The target is a lipocalin-like domain-containing protein from Sagittula.

Target sequence: MLAACSVAPKAPLSPVPVRNPTTAVASQVNADPARVQGQWVVVQSSKAVAGTPVRIGNGALQIGSDAQAFVARGQGRFASGDTEVWVHWLDDDDRTVAMGTPDGAWFAILDRTGRPGERLNAARDILGWYGYDLSRVMK

Starting minibinder sequence: NESIEEEFNRFRNRIMNEFYPKGKEIRKEILDQLQAIEKEAEETGSVEEFKQKAEELLKYYRERLQ

Backbone model:
């Protein structure tokens, strides 16, 4: 007997999520679109290798050759295709950004130069606090 | 209007911005105390109590870590 009174489970539509969904999550509310605009380099991400060029602008996020919508919703949150991307930390000099999708599709740490120094450790700590699995960084 | 949770997140990001060069153990020490302040402030419901104590915490560490 299949535990026949079970409610239909909320099955993921994609691979194993990269974020623990039971962990509380928030965005950096002052991560305005203008602050994230321009060119970045992937430092660590679950969907792209380090060194991958990134551009944010004209309502789009381009990671390598992959482009997706990136439409501001306020409070450091951006609609992007079937998901929403939240900026979780953007340093005061707009040099390093930690972002991810609360639904667990992906996360990324980006830096303007690809060499964040100690900002990398801060970005990783922030993502870890929000439940992202940093072992999922793509090699 | 702000909530204690929103202010906690703002102060956590300020700690990262100000103290990331001091290393993970120092950042954790500061953040653990911020979390204790948040817990106390939630018992009273006072955003202003949280903000005041959080500012005092940051000032203490700025002076200590010079």
């Amino acid at each position: 007997m299949l535990a026949a009174c079970s409610v239909a489970p909320k099955a993921p539509l994609s691979p194993v999520p990269v974020r623990n969904p039971t962990t509380a999550v928030a965005s950096q509310v002052n991560a305005d679109p203008a602050r994230v605009q321009g060119q970045w380099v992937v430092v660590q991400s679950s969907k792209a290798v380090a060194g991958t060029p990134v551009r944010i602008g004209n309502g789009a996020l381009q990671i390598g050759s992959d482009a997706q919508a990136f439409v501001a919703r306020g409070q450091g949150r951006f609609a992007s295709g079937d998901t929403e991307v939240w900026v979780h930390w953007l340093d005061d000099d707009d040099r390093t950004v930690a972002m991810g999708t609360p639904d667990g599709a992906w996360f990324a740490i980006l830096d303007r130069t690809g060499r964040p120094g100690e900002r990398l450790n801060a970005a990783r700590d922030i993502l870890g606090w929000y439940g992202y699995d940093l072992s999922r960084v793509m090699k | 209007n702000e909530s204690i949770e929103e202010e906690f997140n703002r102060f956590r990001n300020r700690i990262m911005n100000e103290f990331y060069p001091k290393g993970k153990e120092i950042r954790k020490e500061i953040l653990d105390q911020l979390q204790a302040i948040e817990k106390e402030a939630e018992e009273t419901g006072s955003v202003e109590e949280f903000k005041q104590k959080a500012e005092e915490l940051l000032k203490y560490y700025r002076e200590r870590l010079q």

All structures and binding outcomes below come from a prediction model, and none has been measured.

The Y20K+L31F variant's predicted affinity sinks below that of the running best, which for now is the starting design. Binder Y20, in the first helix, rests against target E118 and R119 and hydrogen bonds to R119, while L31, in the second helix, leans on target W129. The variant cannot be placed reliably, so its contacts are unknown. Lysine gives up the ring and may bring a positive charge near R119, but the bulkier phenylalanine could also be responsible.

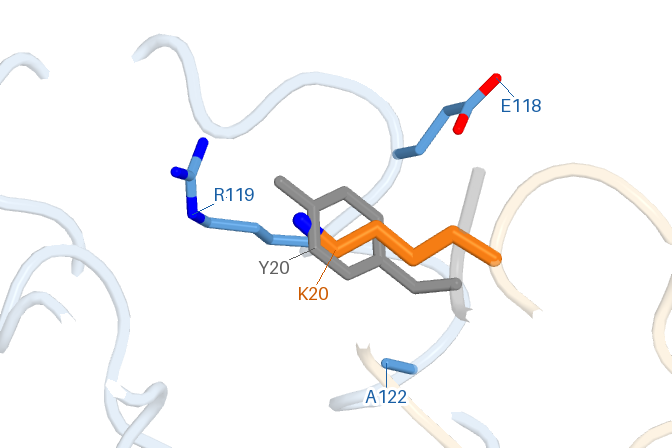
Y20K near target E118, R119 and A122, with the old side chain in gray, the new one in orange and target residues in blue. Each close-up shows one of several predicted models, with close polar atoms joined by dashes; the discussion ignores those that don't recur across predictions.

For M16W+R27Y, predicted binding goes sharply downward. Binder M16 nestles among target W89, A122, I126 and W129, and binder R27 forms a salt bridge with target D125. The model finds no convincing arrangement for the new pair. A rigid tryptophan may not fit where flexible methionine does, and tyrosine has no positive charge to offer D125. Either could account for the drop.

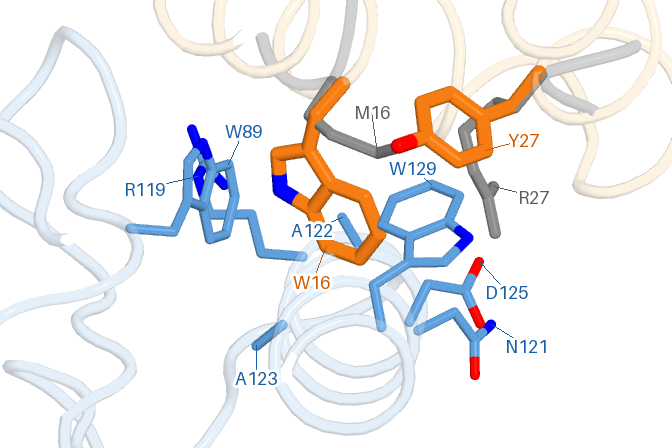
M16W+R27Y laid onto the earlier pose, with target W89, A122, D125 and W129 among the residues drawn.

The N17W variant is built from the running best and is predicted to be by far the weaker binder. N17, in the first helix, touches target W89, D91 and D92 and hydrogen bonds to the D92 backbone. With tryptophan, the binding geometry becomes uncertain. My inference is that this spot, where a target strand runs into an acidic loop, has too little room for a large ring.

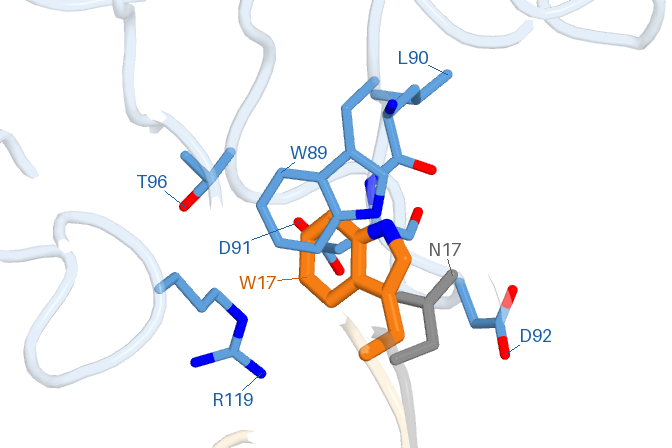
N17W laid onto the earlier pose, near target W89, L90, D91 and D92.

Per the model, R27L+L31F probably impairs recognition of the target. Leucine cannot keep the salt bridge to target D125, and phenylalanine enlarges the side chain beside W129. No dependable pose emerges. Both variants containing L31F fare worse, but each carries another change, so phenylalanine itself is not shown to be the cause.

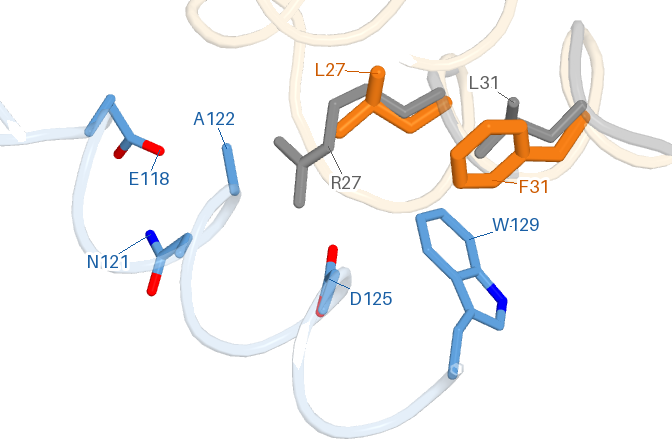
R27L+L31F laid onto the earlier pose, with target D125 and W129 among the residues drawn.

The N17S variant's predicted affinity rises above the running best. Serine keeps the contact and hydrogen bond with target D92, no longer touches D91, and hydrogen bonds to W89 where asparagine only rested against it. A short side chain with a hydroxyl seems to suit this tight, polar spot. N17S is carried forward.

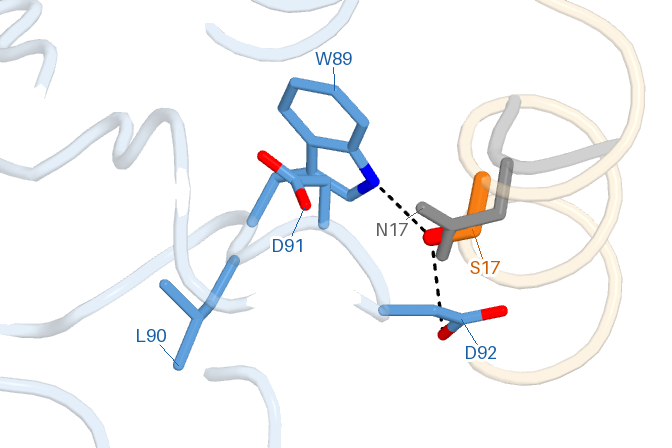
N17S beside target W89, L90, D91 and D92.

For R10Y, the direction of predicted binding is upward. Neither arginine nor tyrosine at this first-helix position keeps steady contact with the target, so the contacts do not explain the gain. R10Y joins N17S in the running best.

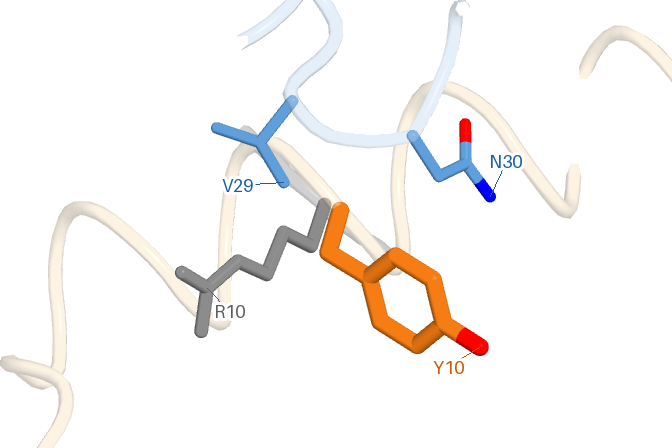
R10Y with target V29 and N30.

Built from that design, the L34A variant is predicted to be a much weaker binder. Position 34, in the second helix, has no lasting target contact before or after. Leucine may help hold the binder's own helices together, a job alanine would do less well, but that is only a guess.

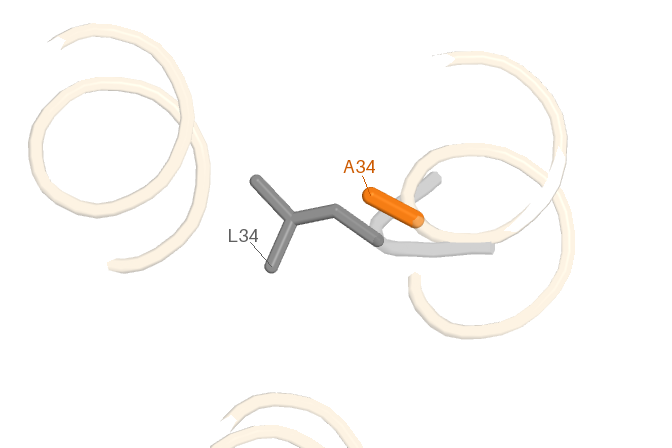
L34A, with no target residue close enough to be drawn.

Per the model, K22E probably impairs recognition severely. Binder K22, in the first helix, has no steady partner on the target, yet with glutamate the complex is no longer placed with confidence. The charge reversal could disturb the binder itself or its approach to acidic target residues. The contacts give no answer.

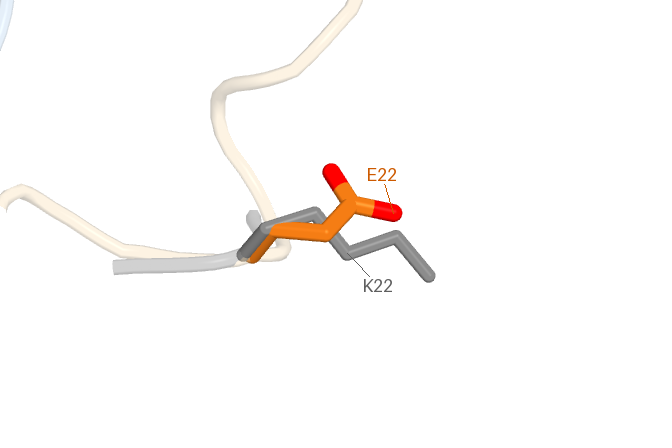
K22E laid onto the earlier pose, with no target residue close enough to be drawn.

The N9S variant's predicted affinity falls far below the running best. N9, in the first helix, only grazes target A26 and Y130, and the serine version has no trustworthy pose. Such light contact does little to explain so large a loss, although it is a reminder that the edge of an interface can be sensitive.

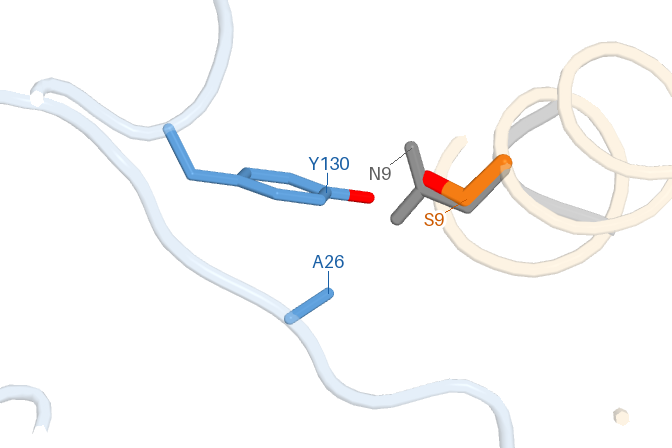
N9S laid onto the earlier pose, near target A26 and Y130.

With S3E+L31I, predicted binding moves upward. Position 3, near the start of the first helix, has no steady target contact as either residue. L31 touched target W129 in the starting design but no longer does so consistently in the running best, and isoleucine restores that contact. Its branched hydrophobic side chain may sit better against the ring, while glutamate could stabilize the helix's N-terminal end. Neither change is tested alone, and both are carried forward.

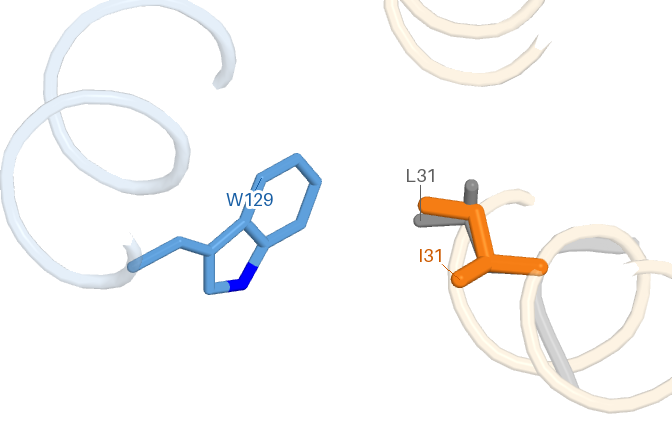
L31I beside target W129.

The N9D+R27H variant is built from this new running best and is expected to bind much more weakly. Aspartate puts a negative charge where N9 brushes target A26 and Y130. Histidine is shorter than arginine and mostly neutral, making it a poor substitute in the salt bridge to D125. The pose is unresolved, and with both changes present the loss cannot be pinned on either.

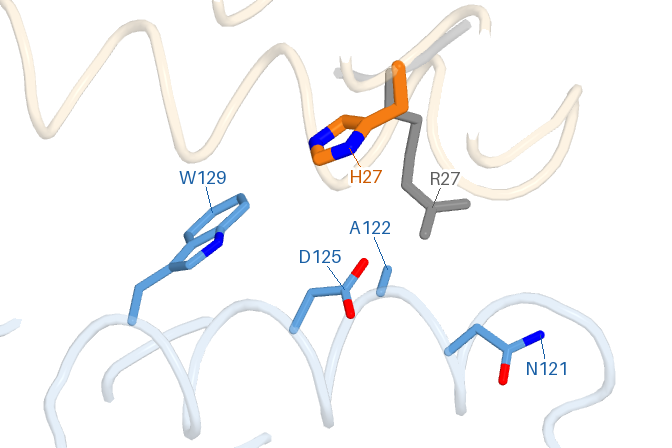
N9D+R27H laid onto the earlier pose, showing position 27 with target N121, A122, D125 and W129.

Per the model, M16A probably does major damage to recognition. Methionine fills the hydrophobic patch formed by target W89, A122, I126 and W129, and without it the binder finds no settled position. Alanine is presumably too short to reach those surfaces. This single change shows that M16 matters in the predictions. Together with the earlier tryptophan variant, which also changed R27, it suggests that the site needs both enough bulk and a suitable shape.

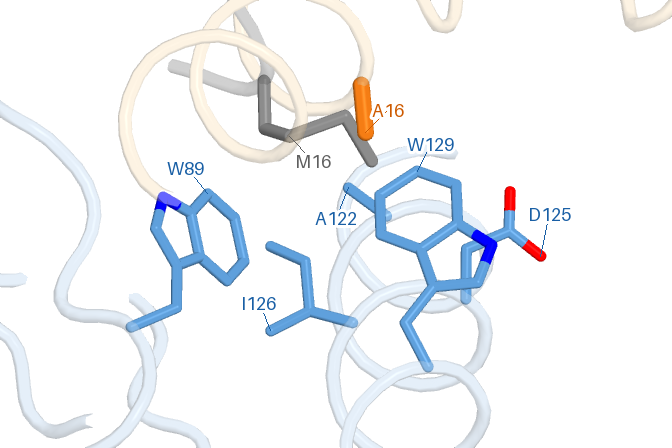
M16A among target W89, A122, D125, I126 and W129.

The S17N variant's predicted affinity sinks far below the running best. Restoring asparagine brings back the contact with target D91 and keeps the hydrogen bond to the D92 backbone, but position 17 loses its hydrogen bond to W89. The backbone of binder N13 also loses its hydrogen bond to W89. The smaller serine may therefore let this whole stretch of helix settle against the target, which would explain why it is favored both before and after the other changes.

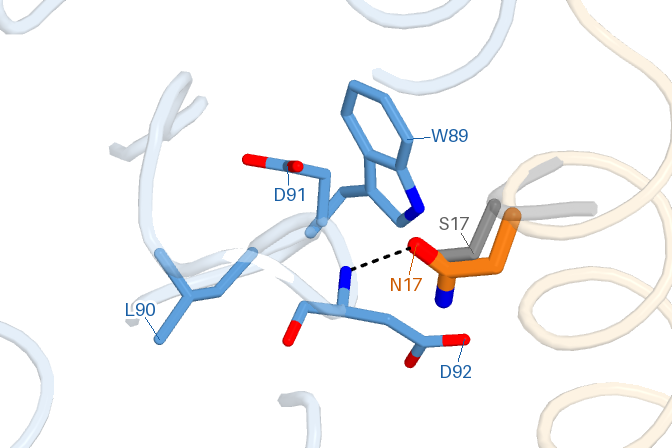
S17N beside target W89, L90, D91 and D92.

For R12L+R27K, predicted binding heads steeply downward. Binder R12, in the first helix, lies against target W129 and hydrogen bonds to Y130, a bond that leucine's side chain cannot make. Lysine keeps the positive charge at position 27 but has less reach and a different bonding geometry for D125. With no reliable pose and no separate test, it remains open whether lysine alone would be tolerated.

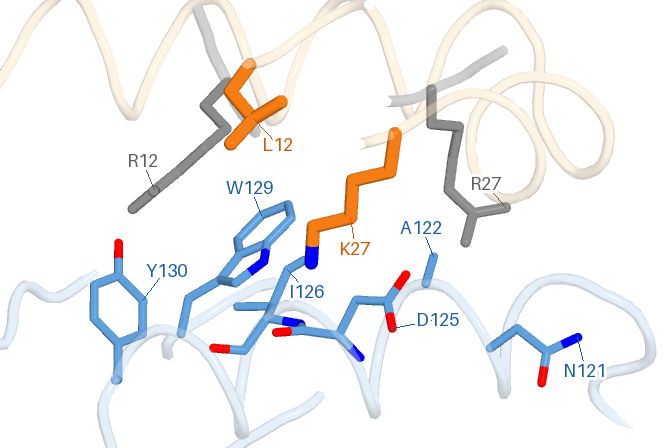
R12L+R27K laid onto the earlier pose, with target D125, W129 and Y130 among the residues drawn.

The S17K variant, also built from the running best, is predicted to be the far weaker binder. Serine hydrogen bonds to target W89 and the D92 backbone, whereas lysine leaves the placement in doubt. A positive charge might look attractive next to D91 and D92, but size appears to matter more here: asparagine, tryptophan and lysine are all larger than serine, and all fare worse.

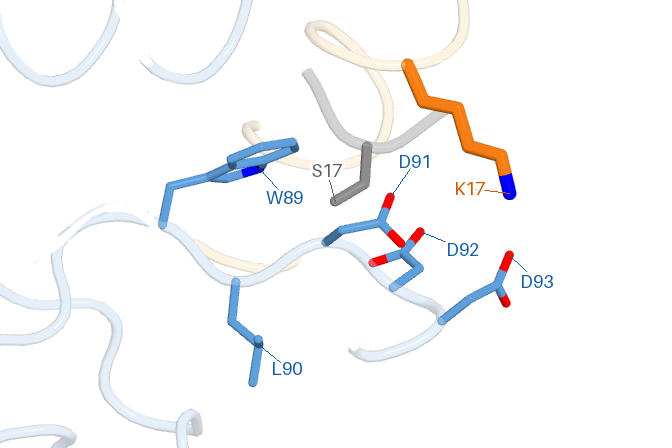
S17K laid onto the earlier pose, near target W89, D91, D92 and D93.

Per the model, Q35K probably leaves recognition of the target about as it was. Neither glutamine nor lysine at this second-helix position makes steady contact with the target, which fits the neutral result. The change is not carried forward.

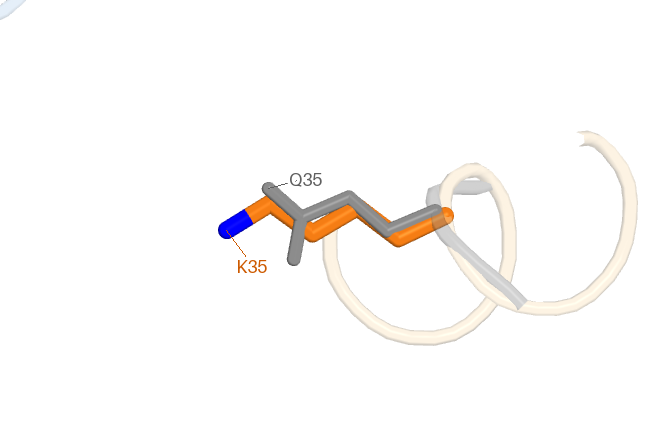
Q35K, with no target residue close enough to be drawn.

The best design overall is S3E+R10Y+N17S+L31I. It is predicted to bind far better than the starting design, and its interface is modelled with confidence.

Final sequence: NEEIEEEFNYFRNRIMSEFYPKGKEIRKEIIDQLQAIEKEAEETGSVEEFKQKAEELLKYYRERLQ

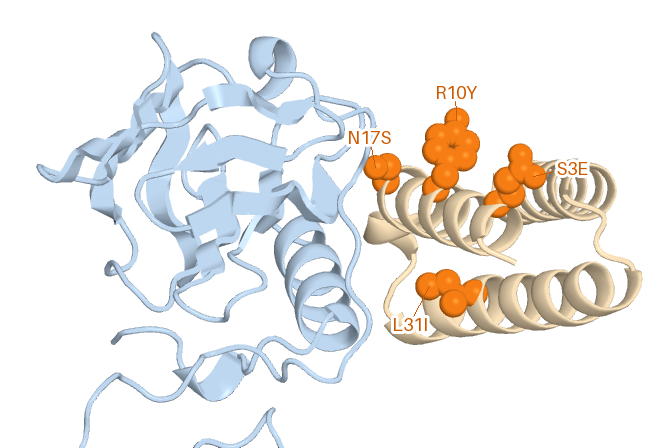
The whole final complex, with the target in pale blue, the binder in pale orange and side chains that differ from the start as orange spheres.

Against this target, the predictions favor a binder helix that puts a long, flexible hydrophobic residue, M16, into the patch of target W89, A122, I126 and W129, with a small hydrogen-bonding residue, S17, next to W89 and the D92 backbone. These preferences have the most direct support. Binder N13 adds polar anchoring through hydrogen bonds to target Q28, W89 and the H88 backbone, although it was never varied.

Around that center, the favored design uses side chains that can both pack and hydrogen bond: R12 against target W129 and Y130, and Y20 against E118 and R119. The second helix supplies positive charges, K24 and R27, for salt bridges to target D125, and the hydrophobic I31 for W129. Evidence here is less direct, since K24 was never varied and the others changed only in pairs.

The predictions argue against shrinking M16 to alanine, putting larger side chains at position 17, or giving up R27, whose every replacement came in a weaker variant. They also favor keeping N9, K22 and L34 and having tyrosine at position 10, so a position with little or no target contact should not be assumed free to change.